Scientist: What surface does the binder cover on this target, an H-type lectin domain-containing protein from Pseudomonadota?

Colleague: Mostly a face of beta strands, with nonpolar side chains among small serines and glycines. The binder, a 76-residue miniprotein, meets it chiefly with two strands and its first helix.

Scientist: The target sequence is: MEKKIGDSDFPMMVYGSIDKNGRITSGSNFSCHRESNGTYRIVFSLPFSEAPAVVGSQTNFGSMGESTLDQITFPFVYKDSCTVLTGGSSGSAEDRSFSFIALGPMGR

The starting binder is: SDVRIERRDGITRVEFRFDERGRTVPVTLYLNAGQYRKLRRAFATGAALLRRFARENPDRPEIAAQLAAAERVLAS

A model of the two together, with the target as the first chain:
């Protein structure tokens, strides 16, 4: 109790949505920027104590016309940040909107 | 917070509507079976800590909201 009062092991859920230009459309406790075509970096405002679990999907602005083969991946996940790759149905890098959730224990 | 879960064609649609200081923050995920299992594992791992911190911090409604979301996913 007294060792970790308030924030060091507090589980944190960081969540939000990002448009294809890397701008945040919903959510807080993170920043985001587009690094290159189909690549984004999310920086958590408070780091986790270990790399979080990150789950997400391309939203494609709610379009039913977009392919379910469009994939999102998180190839690098760290305590304080993660890399997001978005792509089209061919597997090529493409700018896409997406939503995500990161969950893990709070940092010290 | 509210969580709606629908399944069709092998894809699970999970819609979270988180409340942050009177503002609704929507997050919608379209997950295949493996991704949904990863979400459930993440929420299961964090649930015990969330329950403890919610009990110790009753004046922080975001903790209770996160716990409720995790419990809804785990119940589905």
């Amino acid at each position: 109790m007294e060792k970790k009062i308030g924030d060091s092991d507090f589980p944190m859920m960081v969540y939000g949505s990002i448009d294809k230009n890397g701008r945040i459309t919903s959510g807080s406790n993170f920043s985001c920027h587009r690094e290159s075509n189909g690549t984004y970096r999310i920086v958590f405002s408070l780091p986790f104590s270990e790399a979080p679990a990150v789950v997400g999907s391309q939203t494609n602005f709610g379009s039913m016309g977009e392919s379910t083969l469009d994939q999102i991946t998180f190839p690098f996940v760290y305590k304080d940040s993660c890399t997001v790759l978005t792509g089209g149905s061919s597997g090529s890098a493409e700018d896409r909107s997406f939503s995500f959730i990161a969950l893990g224990p709070m940092g010290r | 917070s509210d969580v709606r879960i629908e399944r069709r064609d092998g894809i699970t649609r999970v819609e979270f509507r988180f409340d942050e200081r009177g503002r609704t923050v929507p997050v919608t995920l379209y997950l295949n079976a493996g991704q949904y299992r990863k979400l459930r594992r993440a929420f299961a791992t964090g649930a015990a800590l969330l329950r403890r911190f919610a009990r110790e911090n009753p004046d922080r409604p975001e903790i209770a909201a996160q716990l409720a979301a995790a419990e809804r996913v785990l119940a589905s």

What are the effects based on?

Colleague: Structures and outcomes alike are computed, not measured, and reflect how well a model expects the chains to fit together. Each candidate is compared with the parent, the best design so far.

Scientist: Take Leu29→Ala. This leucine, on the binder's third strand, rests against target Gly56, Ser99 and Ile101.

Colleague: The predicted effect is strongly negative, and no reliable binding arrangement emerges. Alanine is probably too short to fill the space over those residues.

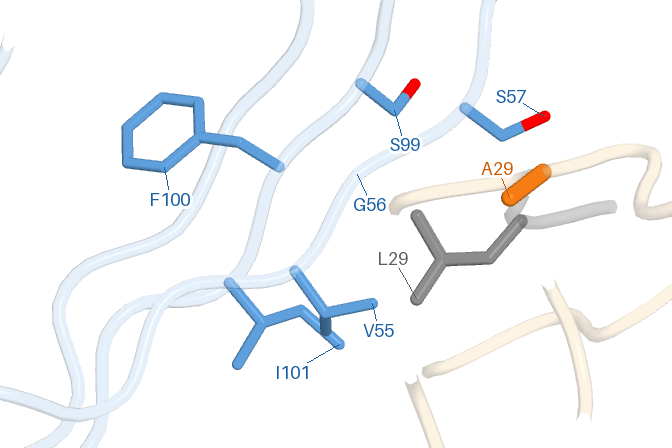
Leu29→Ala near target Gly56, Ser99 and Ile101, with the old side chain gray, the new one orange and target residues blue. Throughout, dashed lines are the polar contacts of just the one model drawn; the discussion ignores those that don't recur across predictions.

Scientist: What about Thr24→Val + Phe43→Tyr? Thr24, on the third strand, has no lasting target contact, while Phe43, on the first helix, touches target Met13 and Leu103.

Colleague: Predicted binding is improved, and this becomes the parent. Tyr43 keeps both contacts and Val24 makes none. The binder shifts, and its Gln35 gains a hydrogen bond to the backbone of target Gly56. Neither substitution can take the credit alone.

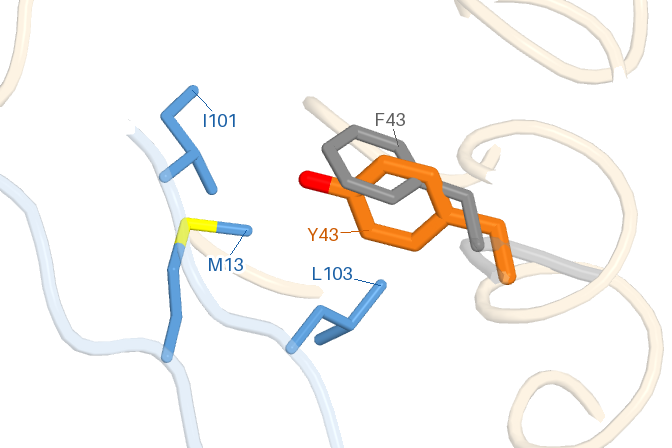
Phe43→Tyr with target Met13, Ile101 and Leu103.

Scientist: Next is Phe18→Arg + Leu49→Phe. Phe18, on the second strand, lies against target Met13, Tyr15 and Ile101. Leu49, on the first helix, meets target Asp9 and Pro11.

Colleague: The pair is predicted to destabilize the complex severely. Arg18 only grazes target Tyr15 and Ser28, and Phe49 finds no stable partner. The binder moves, and its Glu20 loses hydrogen bonds to that same tyrosine and serine. A charge on a nonpolar patch is a plausible cause, though both substitutions may contribute.

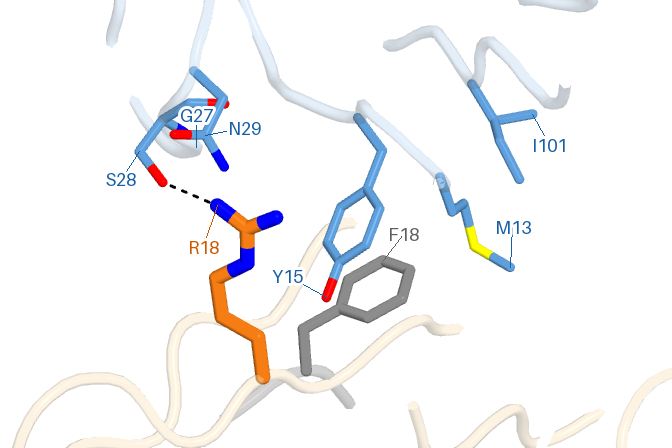
Phe18→Arg with target Met13, Tyr15, Ser28 and Ile101.

Scientist: And Lys38→Trp + Gln66→Ile? Lys38, on the first helix, touches target Ala53 and Val55 and hydrogen-bonds to the Val54 backbone. Gln66, on the second helix, skims target Phe10 through Met13.

Colleague: Predicted binding is greatly reduced, with no dependable placement of the binder. Tryptophan may be too bulky there, but its effect cannot be separated from the isoleucine's.

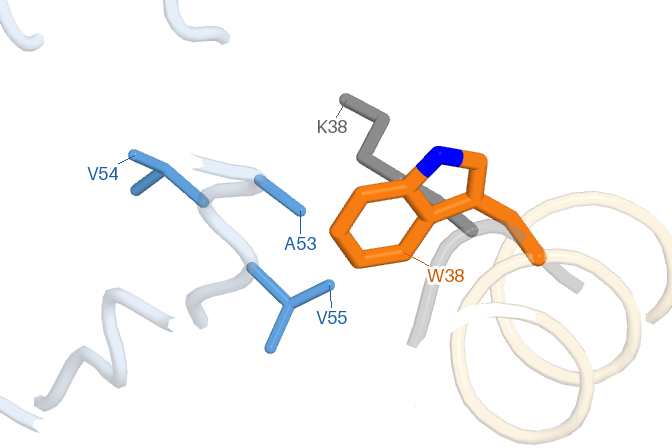
Lys38→Trp with target Ala53, Val54 and Val55.

Scientist: Consider Val27→Ile, on the third strand, where valine contacts target Tyr15 and Ile101.

Colleague: The predicted effect is positive, so Ile27 is carried forward. It keeps both contacts and also reaches target Gly16. The extra carbon likely fills space above the glycine, while the branched shape still suits a strand.

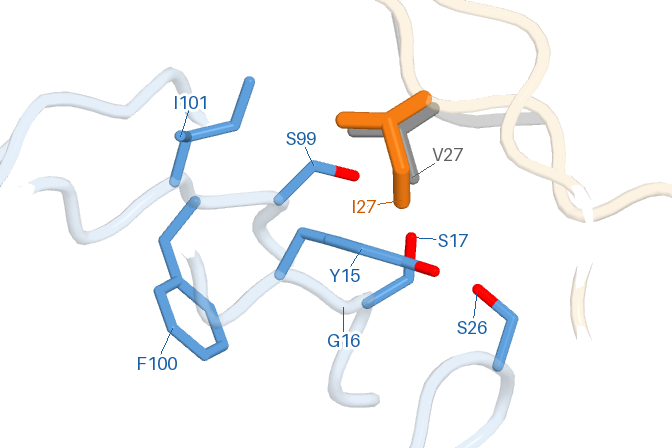
Val27→Ile with target Tyr15, Gly16 and Ile101.

Scientist: How does Arg52→Met + Glu56→Leu fare? Both sit on the first helix, without regular target contact.

Colleague: Predicted binding is reduced, and the parent stays. Neither new side chain engages the target, and binder Leu31 loses contact with target Gly56. Removing two charges may disturb the helix surface, but the contacts offer no clear explanation.

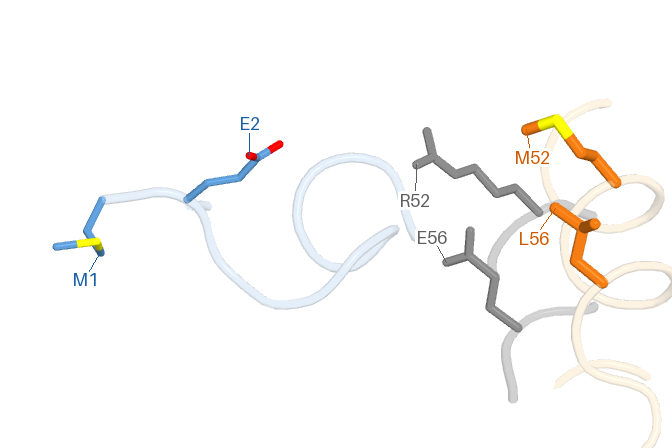
Arg52→Met + Glu56→Leu with target Met1 and Glu2.

Scientist: Then Asn32→Gln, at a loop position with no persistent target contact?

Colleague: Predicted binding is essentially unchanged, so Asn32 remains. The longer glutamine forms a hydrogen bond to target Gln71, but such a peripheral bond may offer little over bonding to water.

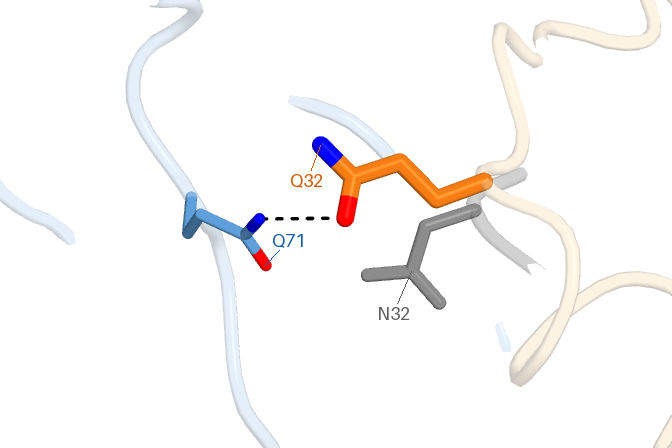
Asn32→Gln with target Gln71.

Scientist: What happens with Leu29→Glu, replacing the leucine over target Gly56, Ser99 and Ile101?

Colleague: It is predicted to destabilize the complex greatly, and the binder has no convincing docked position. Glutamate has the length alanine lacks, but would probably bury an unpaired charge. Together they suggest this site needs both bulk and nonpolar character.

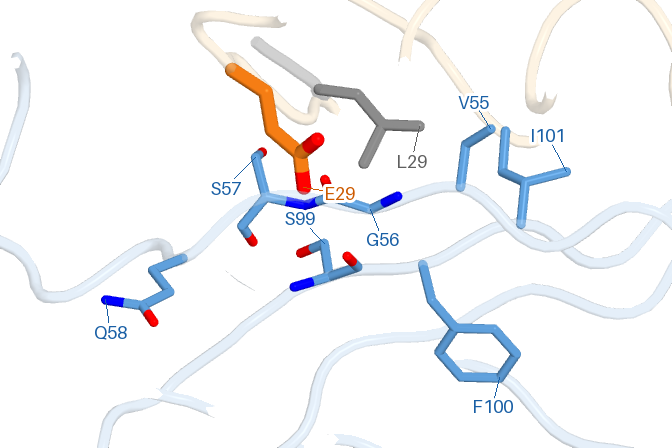
Leu29→Glu, laid onto the earlier design's pose, with target Gly56, Ser99 and Ile101.

Scientist: Now Asn57→Glu, in a binder loop that makes no steady contribution to the contacts at this position.

Colleague: The predicted effect is neutral, and it is not kept. Glu57 brushes target Ile5, and binder Leu50 picks up target Phe10, apparently too little to matter.

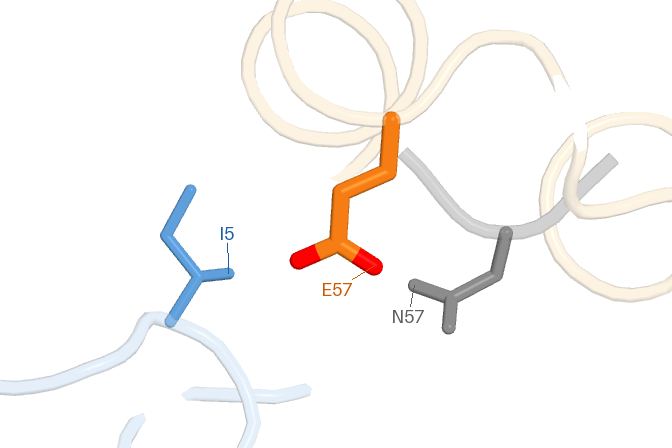
Asn57→Glu with target Ile5, the old binder laid onto the new pose.

Scientist: What about Ala42→Val, on the first helix, where alanine touches target Leu103?

Colleague: Predicted binding is sharply reduced. Valine reaches target Ala53 as well as Leu103, but binder Leu31 and Gln35 both lose their hold on target Gly56. The branched side chain may wedge the surfaces apart, and it also suits a helix less well than alanine.

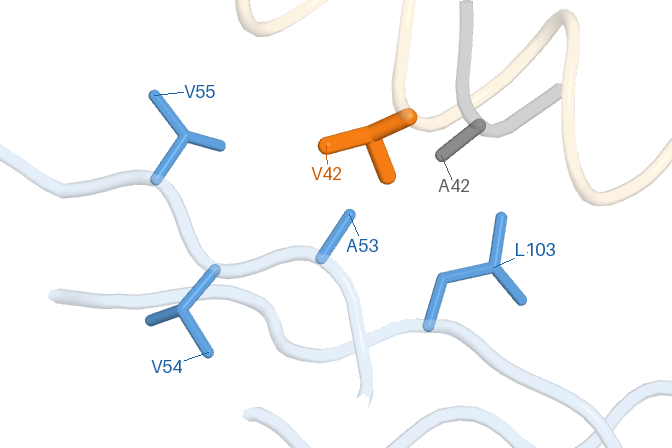
Ala42→Val with target Ala53, Val55 and Leu103.

Scientist: And Asp59→Asn, a loop residue with no sustained target contact?

Colleague: Predicted binding is about the same, so the parent stands. Asparagine finds no partner either, suggesting this charge matters little to the interface.

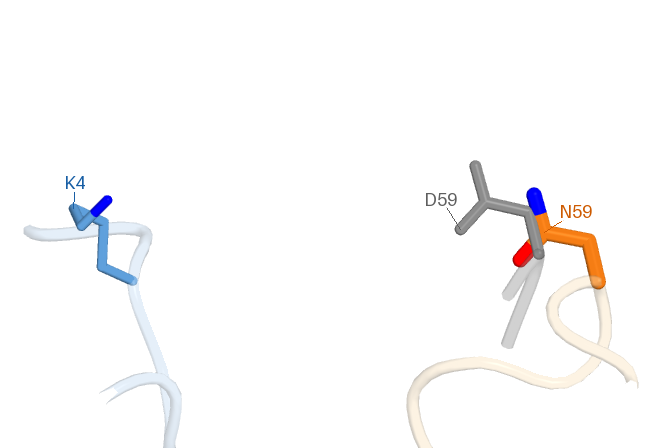
Asp59→Asn with target Lys4.

Scientist: Take Tyr43→Asp. The tyrosine sits against target Met13 and Leu103.

Colleague: The predicted effect is heavily negative, leaving no trustworthy model of the complex. Aspartate likely both uncovers those greasy side chains and puts a charge beside them.

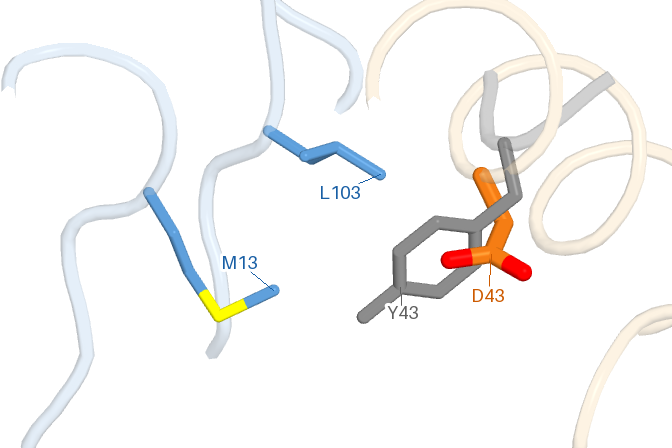
Tyr43→Asp, laid onto the earlier design's pose, with target Met13 and Leu103.

Scientist: How about Phe18→Tyr, adding a hydroxyl to the ring that contacts target Met13, Tyr15 and Ile101?

Colleague: That is predicted to destabilize the complex by a wide margin. Tyr18 keeps Met13 and Tyr15 but loses Ile101. The binder shifts, and its Glu20, Leu31 and Lys38 each give up an interaction. The site seems to have no room for a polar group, which also fits the arginine candidate.

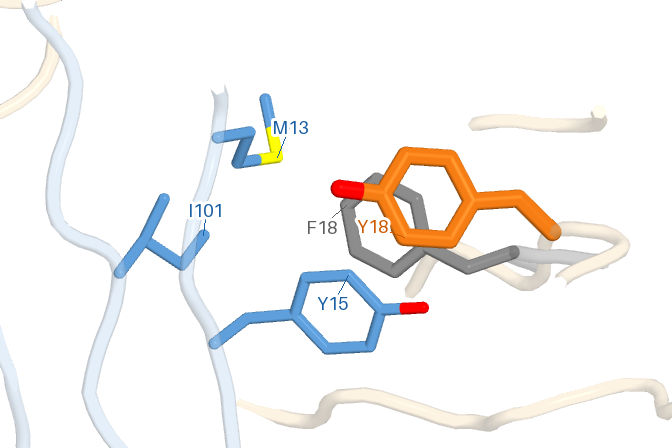
Phe18→Tyr with target Met13, Tyr15 and Ile101.

Scientist: Next, Gly46→Phe. This glycine, on the first helix, has no consistent contact with the target.

Colleague: Predicted binding is greatly improved, making this the new parent. The ring meets target Pro11, Met12, Met13, Leu103 and Gly104. As the binder resettles, its Leu49 gains target Pro105 and its Phe53 gains Asp9 and Pro11, though contacts with target Gly56 and Ala53 are lost. Phenylalanine probably fills a vacant, largely nonpolar hollow, and replacing glycine may also steady the helix.

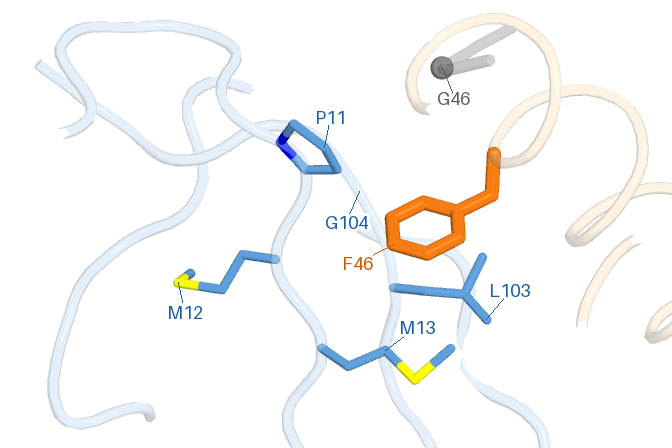
Gly46→Phe with target Pro11, Met12, Met13, Leu103 and Gly104.

Scientist: What of Leu49→Asp, where leucine now touches target Pro11 and Pro105?

Colleague: The predicted effect is negligible, and Leu49 stays. Aspartate retains only Pro11. Elsewhere, binder Phe46 loses target Gly104 and binder Arg60 loses target Phe10, while Gln35 regains its hydrogen bond and Leu50 meets that phenylalanine. Position 49 is probably near enough to the rim for a charge to stay in water.

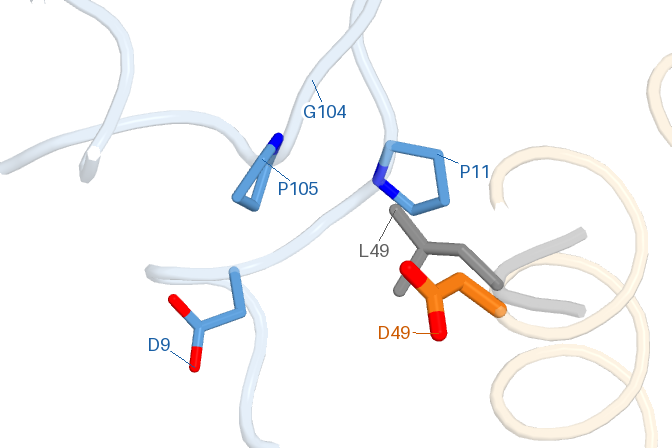
Leu49→Asp with target Asp9, Pro11 and Pro105.

Scientist: Consider Tyr30→Arg + Lys38→Leu. Tyr30, on the third strand, makes a backbone hydrogen bond to target Ser57 and leans on Phe61. Lys38 touches target Val55.

Colleague: Predicted binding is effectively unchanged, and neither is adopted. Arg30 loses Phe61 but keeps the backbone bond, which needs no particular side chain. Leu38 makes only slight contact with Val55, and binder Arg60 gains a salt bridge to target Asp7. Neither original side chain seems essential, unless the changes offset each other.

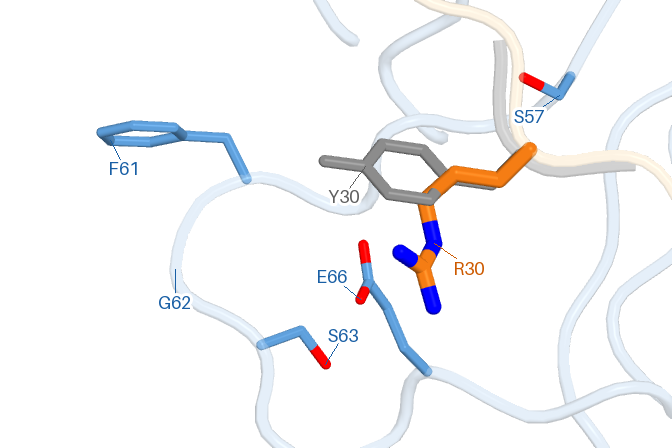
Tyr30→Arg with target Ser57, Phe61 and Glu66.

Scientist: And Thr28→Ala + Tyr43→Ile? Thr28, on the third strand, lightly touches target Ser57 and Ser99, and Tyr43 still covers target Met13 and Leu103.

Colleague: The predicted effect is neutral, so the parent is retained. Ala28 keeps the same faint contacts, while Ile43 just skims Leu103. Binder Arg52, Phe53 and Glu56 gain interactions with target Ser8, and binder Arg60 loses target Phe10. With Phe46 now covering Met13 and Leu103, a smaller nonpolar residue may suffice at 43.

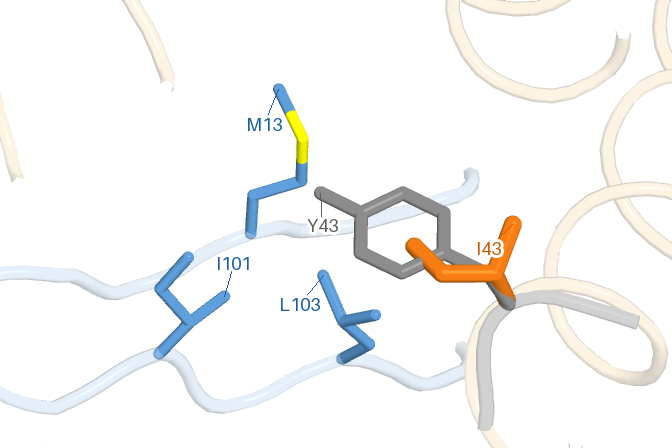
Tyr43→Ile with target Met13, Ile101 and Leu103.

Scientist: Which design comes out best overall?

Colleague: The one carrying Thr24→Val + Val27→Ile + Phe43→Tyr + Gly46→Phe. Its predicted binding is greatly improved over the start, and its interface is modelled with confidence.

Its sequence is: SDVRIERRDGITRVEFRFDERGRVVPITLYLNAGQYRKLRRAYATFAALLRRFARENPDRPEIAAQLAAAERVLAS

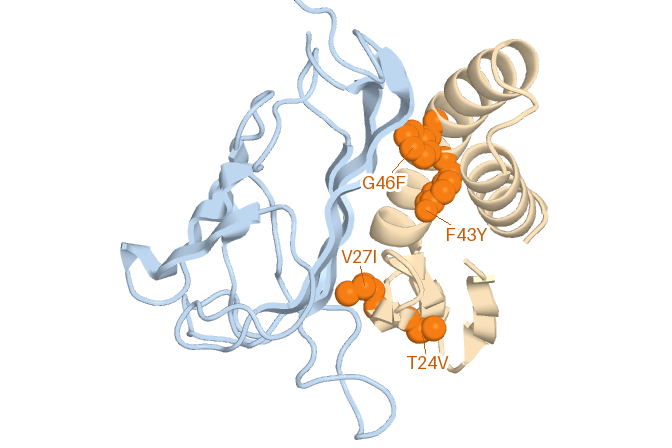
The whole final complex, with the target pale blue, the binder pale orange and side chains that differ from the start as orange spheres.

Scientist: So what does this target want from a binder?

Colleague: The predictions favor a continuous nonpolar surface, closely matched in size. On the binder's strands, that means phenylalanine at 18 against target Met13, Tyr15 and Ile101, isoleucine at 27 over Tyr15 and Gly16, and leucine at 29 over Gly56, Ser99 and Ile101. Hydrogen bonds flank this core, from binder Glu20 to target Tyr15 and Ser28, and from the backbone at binder position 30 to target Ser57.

On the first helix, they favor phenylalanine at 46, between target Pro11, Met13 and Leu103, a small alanine at 42, and an aromatic or other nonpolar residue at 43. Position 49 and loop positions 32, 57 and 59 accept the polar substitutions tried, with no predicted gain. What they disfavor is a charge at 29 or 43, a shortened side chain at 29, even one added hydroxyl at 18, and branched bulk at 42.